A tyrosine with a leucine and a lysine for neighbors marks one end of this site on a TssQ family T6SS-associated lipoprotein from Oxalobacteraceae. Facing it is a 64-residue minibinder with three helices. Every structure and outcome here is computed rather than measured, so real binding may differ.

Target: MKYFYFSRLAKTCIFALASVLLLGCDTAPKSTATKTPAKAKESKTATSSSETTAPVSATANPTSASAAASTVTASNSAADAQALKDGVLLYNNGDYNGAIKLLGSPAIVTSKNKAIKLDALKYSAFSYCVTAKAQLCRQQFDRAFKLDPNFKLSTAEIGHPIWGPEFSRSKTAQTK

Starting binder: SSLSPDEEIQYLYEMEDLLEELKARGVSPEEVDRLKERLLRLYRQNPEAFKRVLEAMMERVAAQ

Co-folded model of the target and the binder:
């Protein structure tokens, strides 16, 4: 049930009200990792390091912190592509429910990459259709057409007896 | 959680529709992004709470 296309509703600063409502937690957590030491180099211990207590060390900690931050950033930028690849693999192996779960993950749903989102919607629709969830199948095609009005299936895909009819219904519905 | 995987996915797409509607109503992209991050954090912590908060927001936007 969808109830937010009351665009006639003109007016308003719902925005201010919504902000207050979702306040849960401020930016309380300070994400400023105080960078600690510029213990810049553990250059060559080849000199005399035999009793360096450095092994415990602080060297690992700063690197870990940096790596953790980099990993989080890299993971965000690559997570959508990885989820698509894994979801398509599950689909190709006949694990349709697993494919649906990955292809509908937050990394894909909120991705800024339209090509990834379109592929994920396509394989989700295929998976829903072959598991007898025709309404959800069509819904994925509807979302694909909303994202790209020129969305198409390949010639090998469009004639499929199960999802072909749902694709055709979705395509027809979006023209009006 | 009482949400099925299909319902969780549906609510994630409903969240995207809400965020697009807020942008269309003039909410700045930065505020929309902050809201998205808070909603996703809530989703990871408690999908049922995510659903309830999202439904309340959609209802208020629809009532405008």

That tyrosine is the target's Y128. All swaps are in the binder, and each mutant is compared with the parent sequence, the best design so far.

## Mutant 1: Positions 12 and 13

L12→V and Y13→R alter helix 1, where L12 rests on the target's P106 and V109, and Y13 on its V109, L121 and R143. The predicted loss is large, and no reliable binding pose emerges. Valine has less reach, and arginine could repel R143, but either swap might be responsible.

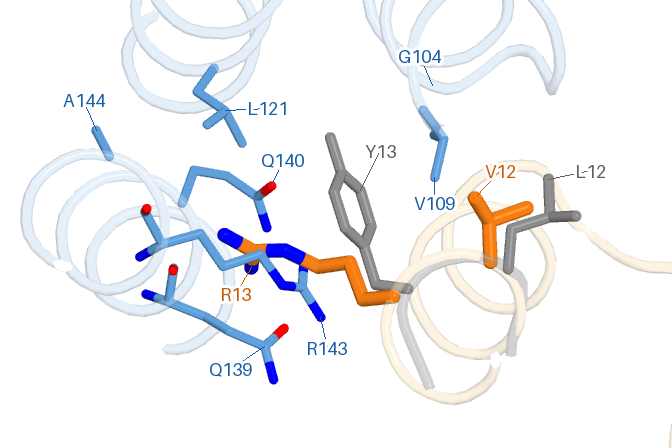
L12→V and Y13→R overlaid on the parent pose near target V109, L121 and R143, with old side chains gray, new ones orange and target residues blue. Only one of the repeated predictions is pictured each time, with dashes for its possible hydrogen bonds; the description keeps to bonds found in a majority of the models.

## Mutant 2: Isoleucine at 12

L12→I revisits the contact with target P106 and V109, alongside E31→W in helix 2 and A63→L in helix 3, where neither old residue holds the target. The prediction is essentially unchanged. I12 keeps leucine's partners, W31 reaches target F15, and L63 stays free. Isoleucine seems an adequate greasy substitute, and the parent sequence stays.

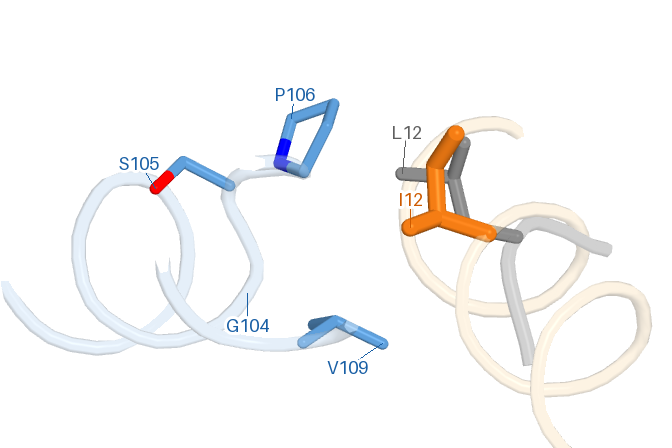
L12→I beside target P106 and V109.

## Mutant 3: Positions 15 and 31

M15→F replaces a helix 1 residue that grazes target T110, while E31→D shortens one with no lasting contact. Predicted binding holds level. Neither new side chain engages the target, and the shifted binder tolerates E16 slipping off T110. Neither swap is kept.

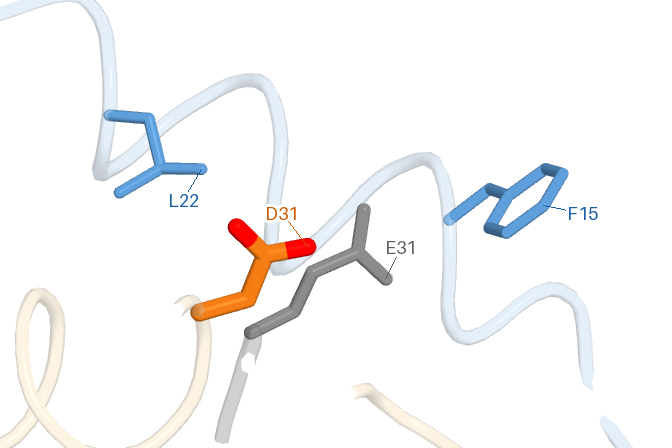
E31→D with target F15 and L22.

## Mutant 4: Positions 10, 23 and 43

Q10→D changes a helix 1 residue that just brushes target R143. With it come K23→E, which starts without a partner, and Y43→F, where the helix 2 tyrosine lies against target P106.

This is a predicted gain, and all three swaps enter the parent sequence. D10 forms a salt bridge with R143, F43 still covers P106, and E23 remains free. The charge pair is a plausible cause, though it is not tested alone.

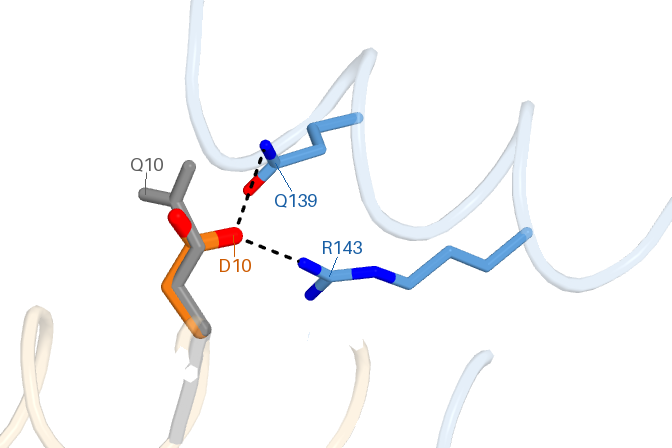
Q10→D near target Q139 and R143, with the old binder overlaid on the new pose.

## Mutant 5: Positions 6, 12 and 20

D6→E, L12→Y and E20→K all fall in helix 1. D6 hydrogen-bonds to target Y128 and pairs with K133, L12 covers target P106 and V109, and E20 has no steady partner. A large predicted loss follows, with no dependable pose. A longer acid or a bulky ring could spoil the fit, and the charge reversal may also contribute.

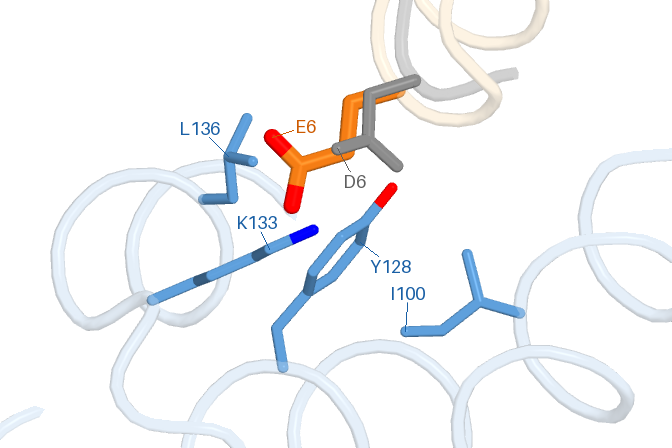
D6→E overlaid on the parent pose near target Y128, K133 and L136.

## Mutant 6: Positions 16 and 20

E16→R reverses a helix 1 charge that pairs with target K117 while its side chain lies on V109 and T110. E20→M changes a noncontacting neighbor. The predicted loss is severe. R16 only skims V109, and M20 finds nothing. Placing a positive charge near K117 is a likely problem.

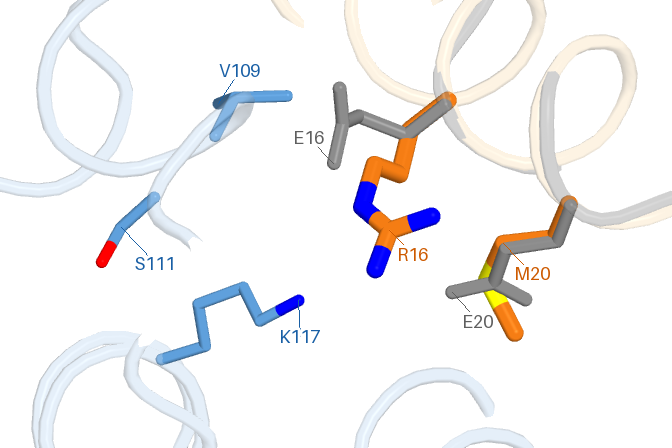
E16→R and E20→M near target V109 and K117, with the old binder overlaid on the new pose.

## Mutant 7: Positions 5 and 57

P5→I in helix 1 and M57→A in helix 3 replace residues with no stable hold on the target. The pair brings a predicted gain and joins the parent sequence.

I5 packs on target K101, whose long hydrocarbon stem suits a greasy partner. As the binder shifts, A57 and L35 meet target L21, and R25 and V27 meet target I14. The smaller alanine may allow a closer approach, but either swap could drive the gain.

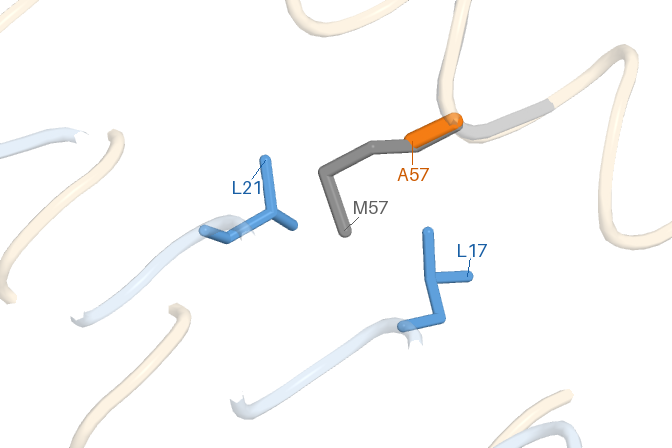
M57→A near target L17 and L21, with the old binder overlaid on the new pose.

## Mutant 8: Shorter side chains

I9→V and E16→D each remove one carbon from helix 1. I9 touches target I100 and G104, while E16 touches V109, T110 and K117. These small changes cause a large predicted loss. V9 no longer reaches I100, and D16 leaves T110 despite keeping the K117 salt bridge. Reach appears to matter, perhaps especially at 9, since mutant 3 tolerates losing the same T110 contact.

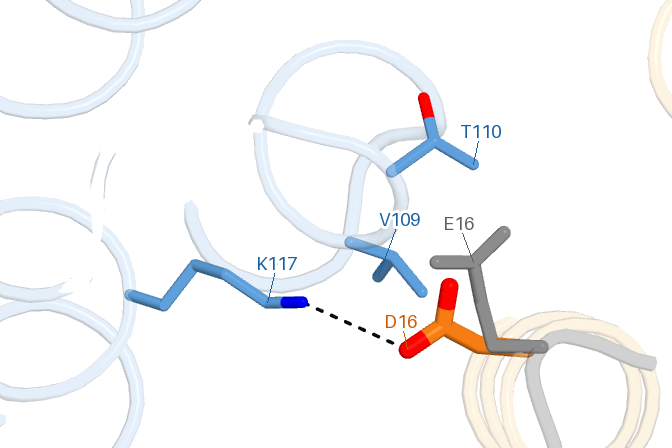
E16→D beside target V109, T110 and K117.

## Mutant 9: Positions 6 and 36

D6→Y replaces the acid that meets target Y128, K133 and L136. In helix 2, K36→R changes a residue lying on target T110, close to the like-charged K112. The prediction is a draw, leaving the parent sequence in place. Y6 packs against I100, Y128 and K133, possibly making up for the missing polar bonds, while R36 behaves much like the lysine.

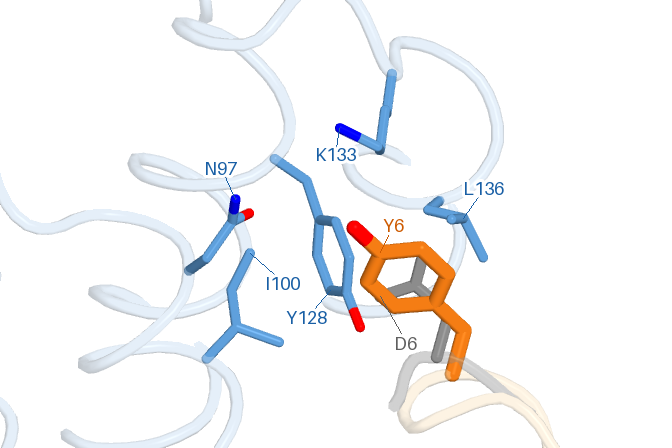
D6→Y among target I100, Y128, K133 and L136.

## Mutant 10: Positions 14, 29, 36 and 37

K36→R returns at the contact with target T110, joined by E14→Q in helix 1 and P29→E and E37→D in helix 2, all three at noncontacting positions. Together they yield a predicted gain, and all four are carried forward.

R36 stays on T110 but is no longer close to target K112, which E29 now lightly touches. A better charge balance may help, although the contacts offer no firm explanation. E16 loses its salt bridge to target K117, so that bond appears dispensable.

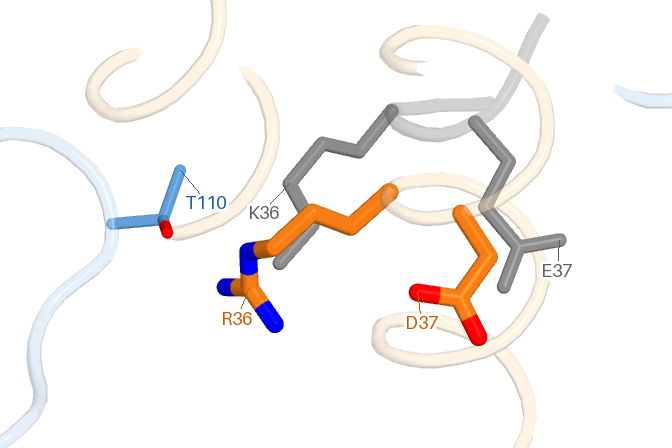
K36→R and E37→D with target T110.

## Mutant 11: Positions 6, 9 and 39

D6→Y again replaces the partner of target Y128 and K133. I9→P changes the residue on target I100 and G104, and L39→F a noncontacting one in helix 2. The result is a steep predicted loss.

Y6 hydrogen-bonds to target N97, F39 stays free, and P9 loses I100. The binder's I5 and D17 also lose their partners. Because Y6 is tolerated in mutant 9, suspicion falls on proline, which is short and disrupts helical hydrogen bonding.

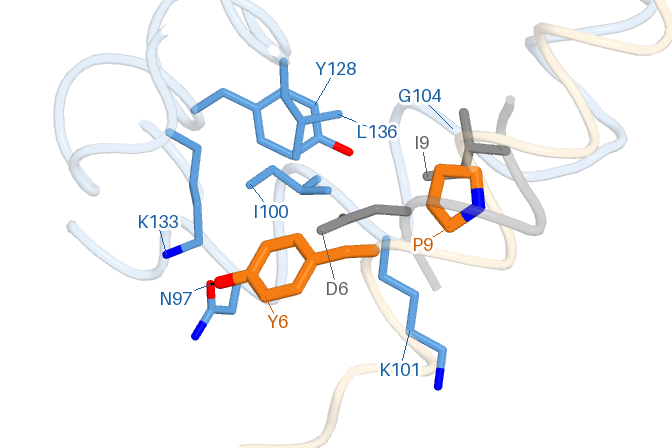
D6→Y and I9→P near target N97, I100, G104 and Y128.

## Mutant 12: Positions 17, 44 and 45

D17→Y replaces helix 1's salt bridge partner for target K146, while R44→L and Q45→Y alter helix 2 residues without steady contacts. Predicted binding barely moves, and none is kept. Y17 lies against K146, and the other two stay unengaged. Packing on this lysine may serve about as well as pairing with its charge.

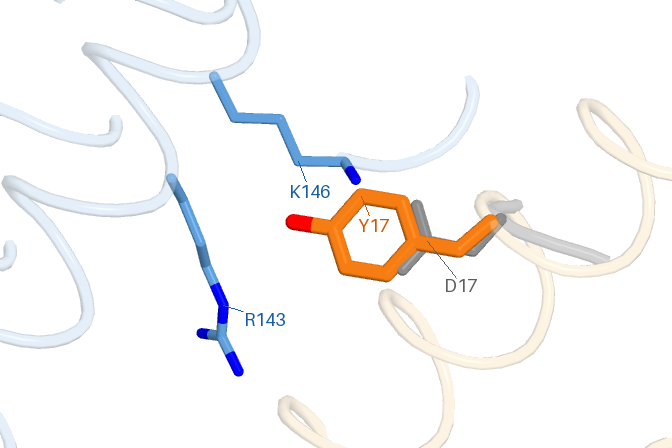
D17→Y beside target R143 and K146.

## Mutant 13: Positions 6, 29 and 39

D6→N removes the charge facing target K133 and Y128. E29→T changes the residue grazing target K112, and L39→I one with no partner. This time there is a predicted loss.

N6 keeps the Y128 hydrogen bond but loses the salt bridge, without tyrosine's broad ring to compensate. T29 and I39 make no lasting contact, and R36 sits near K112 again. Losing either acid could explain the drop.

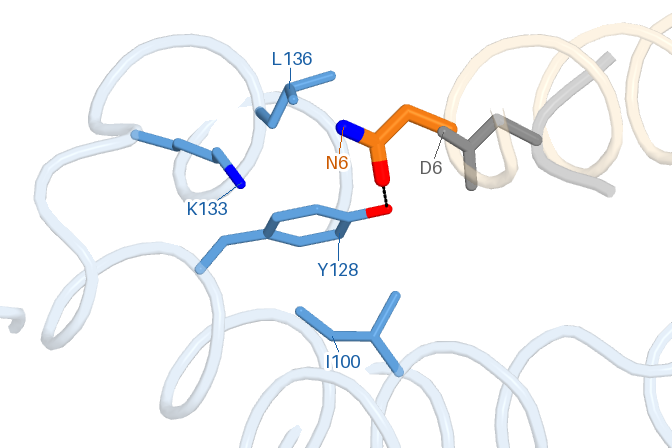
D6→N near target Y128, K133 and L136.

## Mutant 14: Positions 12, 27 and 43

L12→M and F43→D change residues that both touch target P106, and V27→M changes the loop residue on target I14. The combination gives a predicted loss. M12 preserves leucine's contacts, but M27 and D43 lose theirs. That points toward the latter two, and aspartate is chemically a poor match for proline's nonpolar ring.

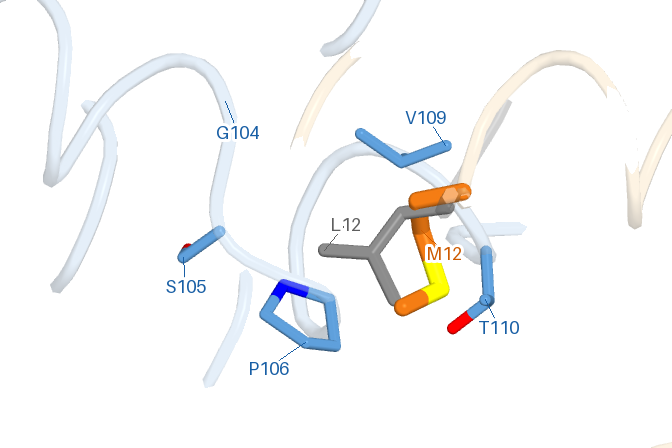
L12→M beside target P106 and V109.

## Mutant 15: Positions 9 and 35

I9→N puts a polar group where isoleucine meets target I100 and G104. L35→F enlarges the helix 2 residue on target L21. Predicted binding suffers a large loss. N9 hydrogen-bonds to I100's backbone instead of packing against it, and F35 moves to target A18. As with valine and proline, lost packing at 9 is a likely cause, though F35 may share the blame.

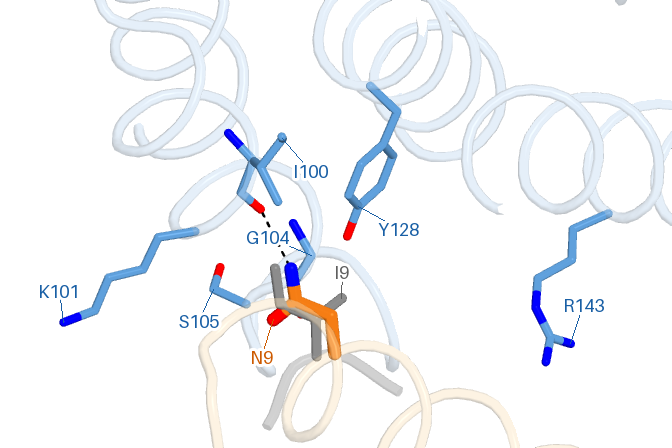
I9→N near target I100 and G104.

## Mutant 16: Positions 13, 18, 22 and 43

Y13→D removes the ring on target V109, L121 and R143, and F43→D the ring on target P106. L18→A and L22→E change helix 1 leucines with no steady target contact. The predicted loss is large, with no trustworthy pose. Acids probably cannot replace those rings, and losing the leucines might weaken the binder's own fold.

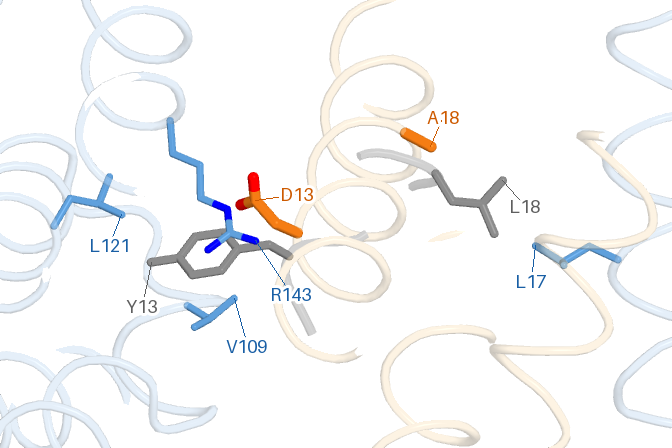
Y13→D and L18→A overlaid on the parent pose near target L17, V109, L121 and R143.

## Mutant 17: Positions 13, 16 and 40

Y13→E and E16→Y exchange the ring and the acid that share target V109, while L40→T changes a helix 2 residue on target T110. A heavy predicted loss results.

The binder relocates: E13 hydrogen-bonds to target Y128, Y16 meets K133 and L136, and T40 meets Q135, while D6 loses Y128. The ring and acid seem to suit their original places, and the new contacts do not compensate.

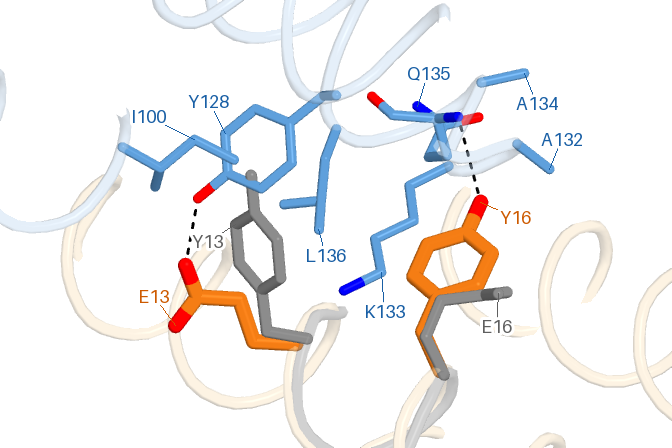
Y13→E and E16→Y near target Y128, K133, Q135 and L136, with the old binder overlaid on the new pose.

## What the target wants

The best design is mutant 10, which also carries the swaps from mutants 4 and 7. It shows a large predicted gain over the start, with a confidently modelled interface.

Final binder: SSLSIDEEIDYLYQMEDLLEELEARGVSEEEVDRLRDRLLRLFRQNPEAFKRVLEAAMERVAAQ

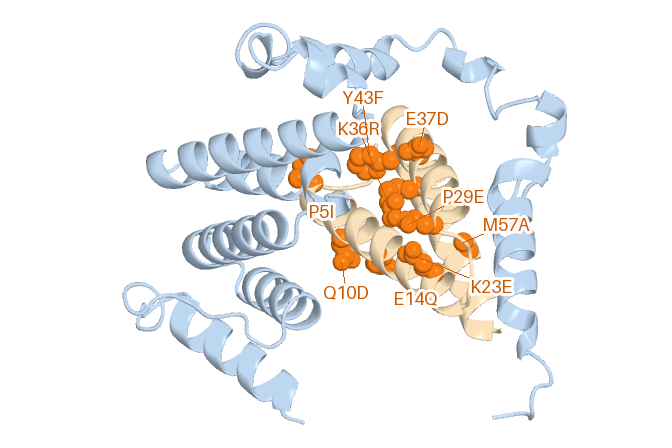
The final complex, with the target pale blue, the binder pale orange and side chains that differ from the start as orange spheres.

The predictions favor a nonpolar strip along helix 1: I5 on target K101, I9 on I100 and G104, leucine or isoleucine at 12 on P106 and V109, and Y13 across V109, L121 and R143. Acids complete that face, with D6 at target Y128 and K133, D10 at Q139 and R143, E16 against V109 and T110, and D17 at K146. Tyrosine can stand in at 6 or 17.

Beyond helix 1, the favored design places F43 on target P106, R36 and L40 on T110, V27 on target I14 and L35 on target L21. The changes to avoid, all seen only in combination with others, are a shorter or polar residue at 9, valine or tyrosine at 12, a charge at 13, replacing the glutamate at 16, and an acid at 43.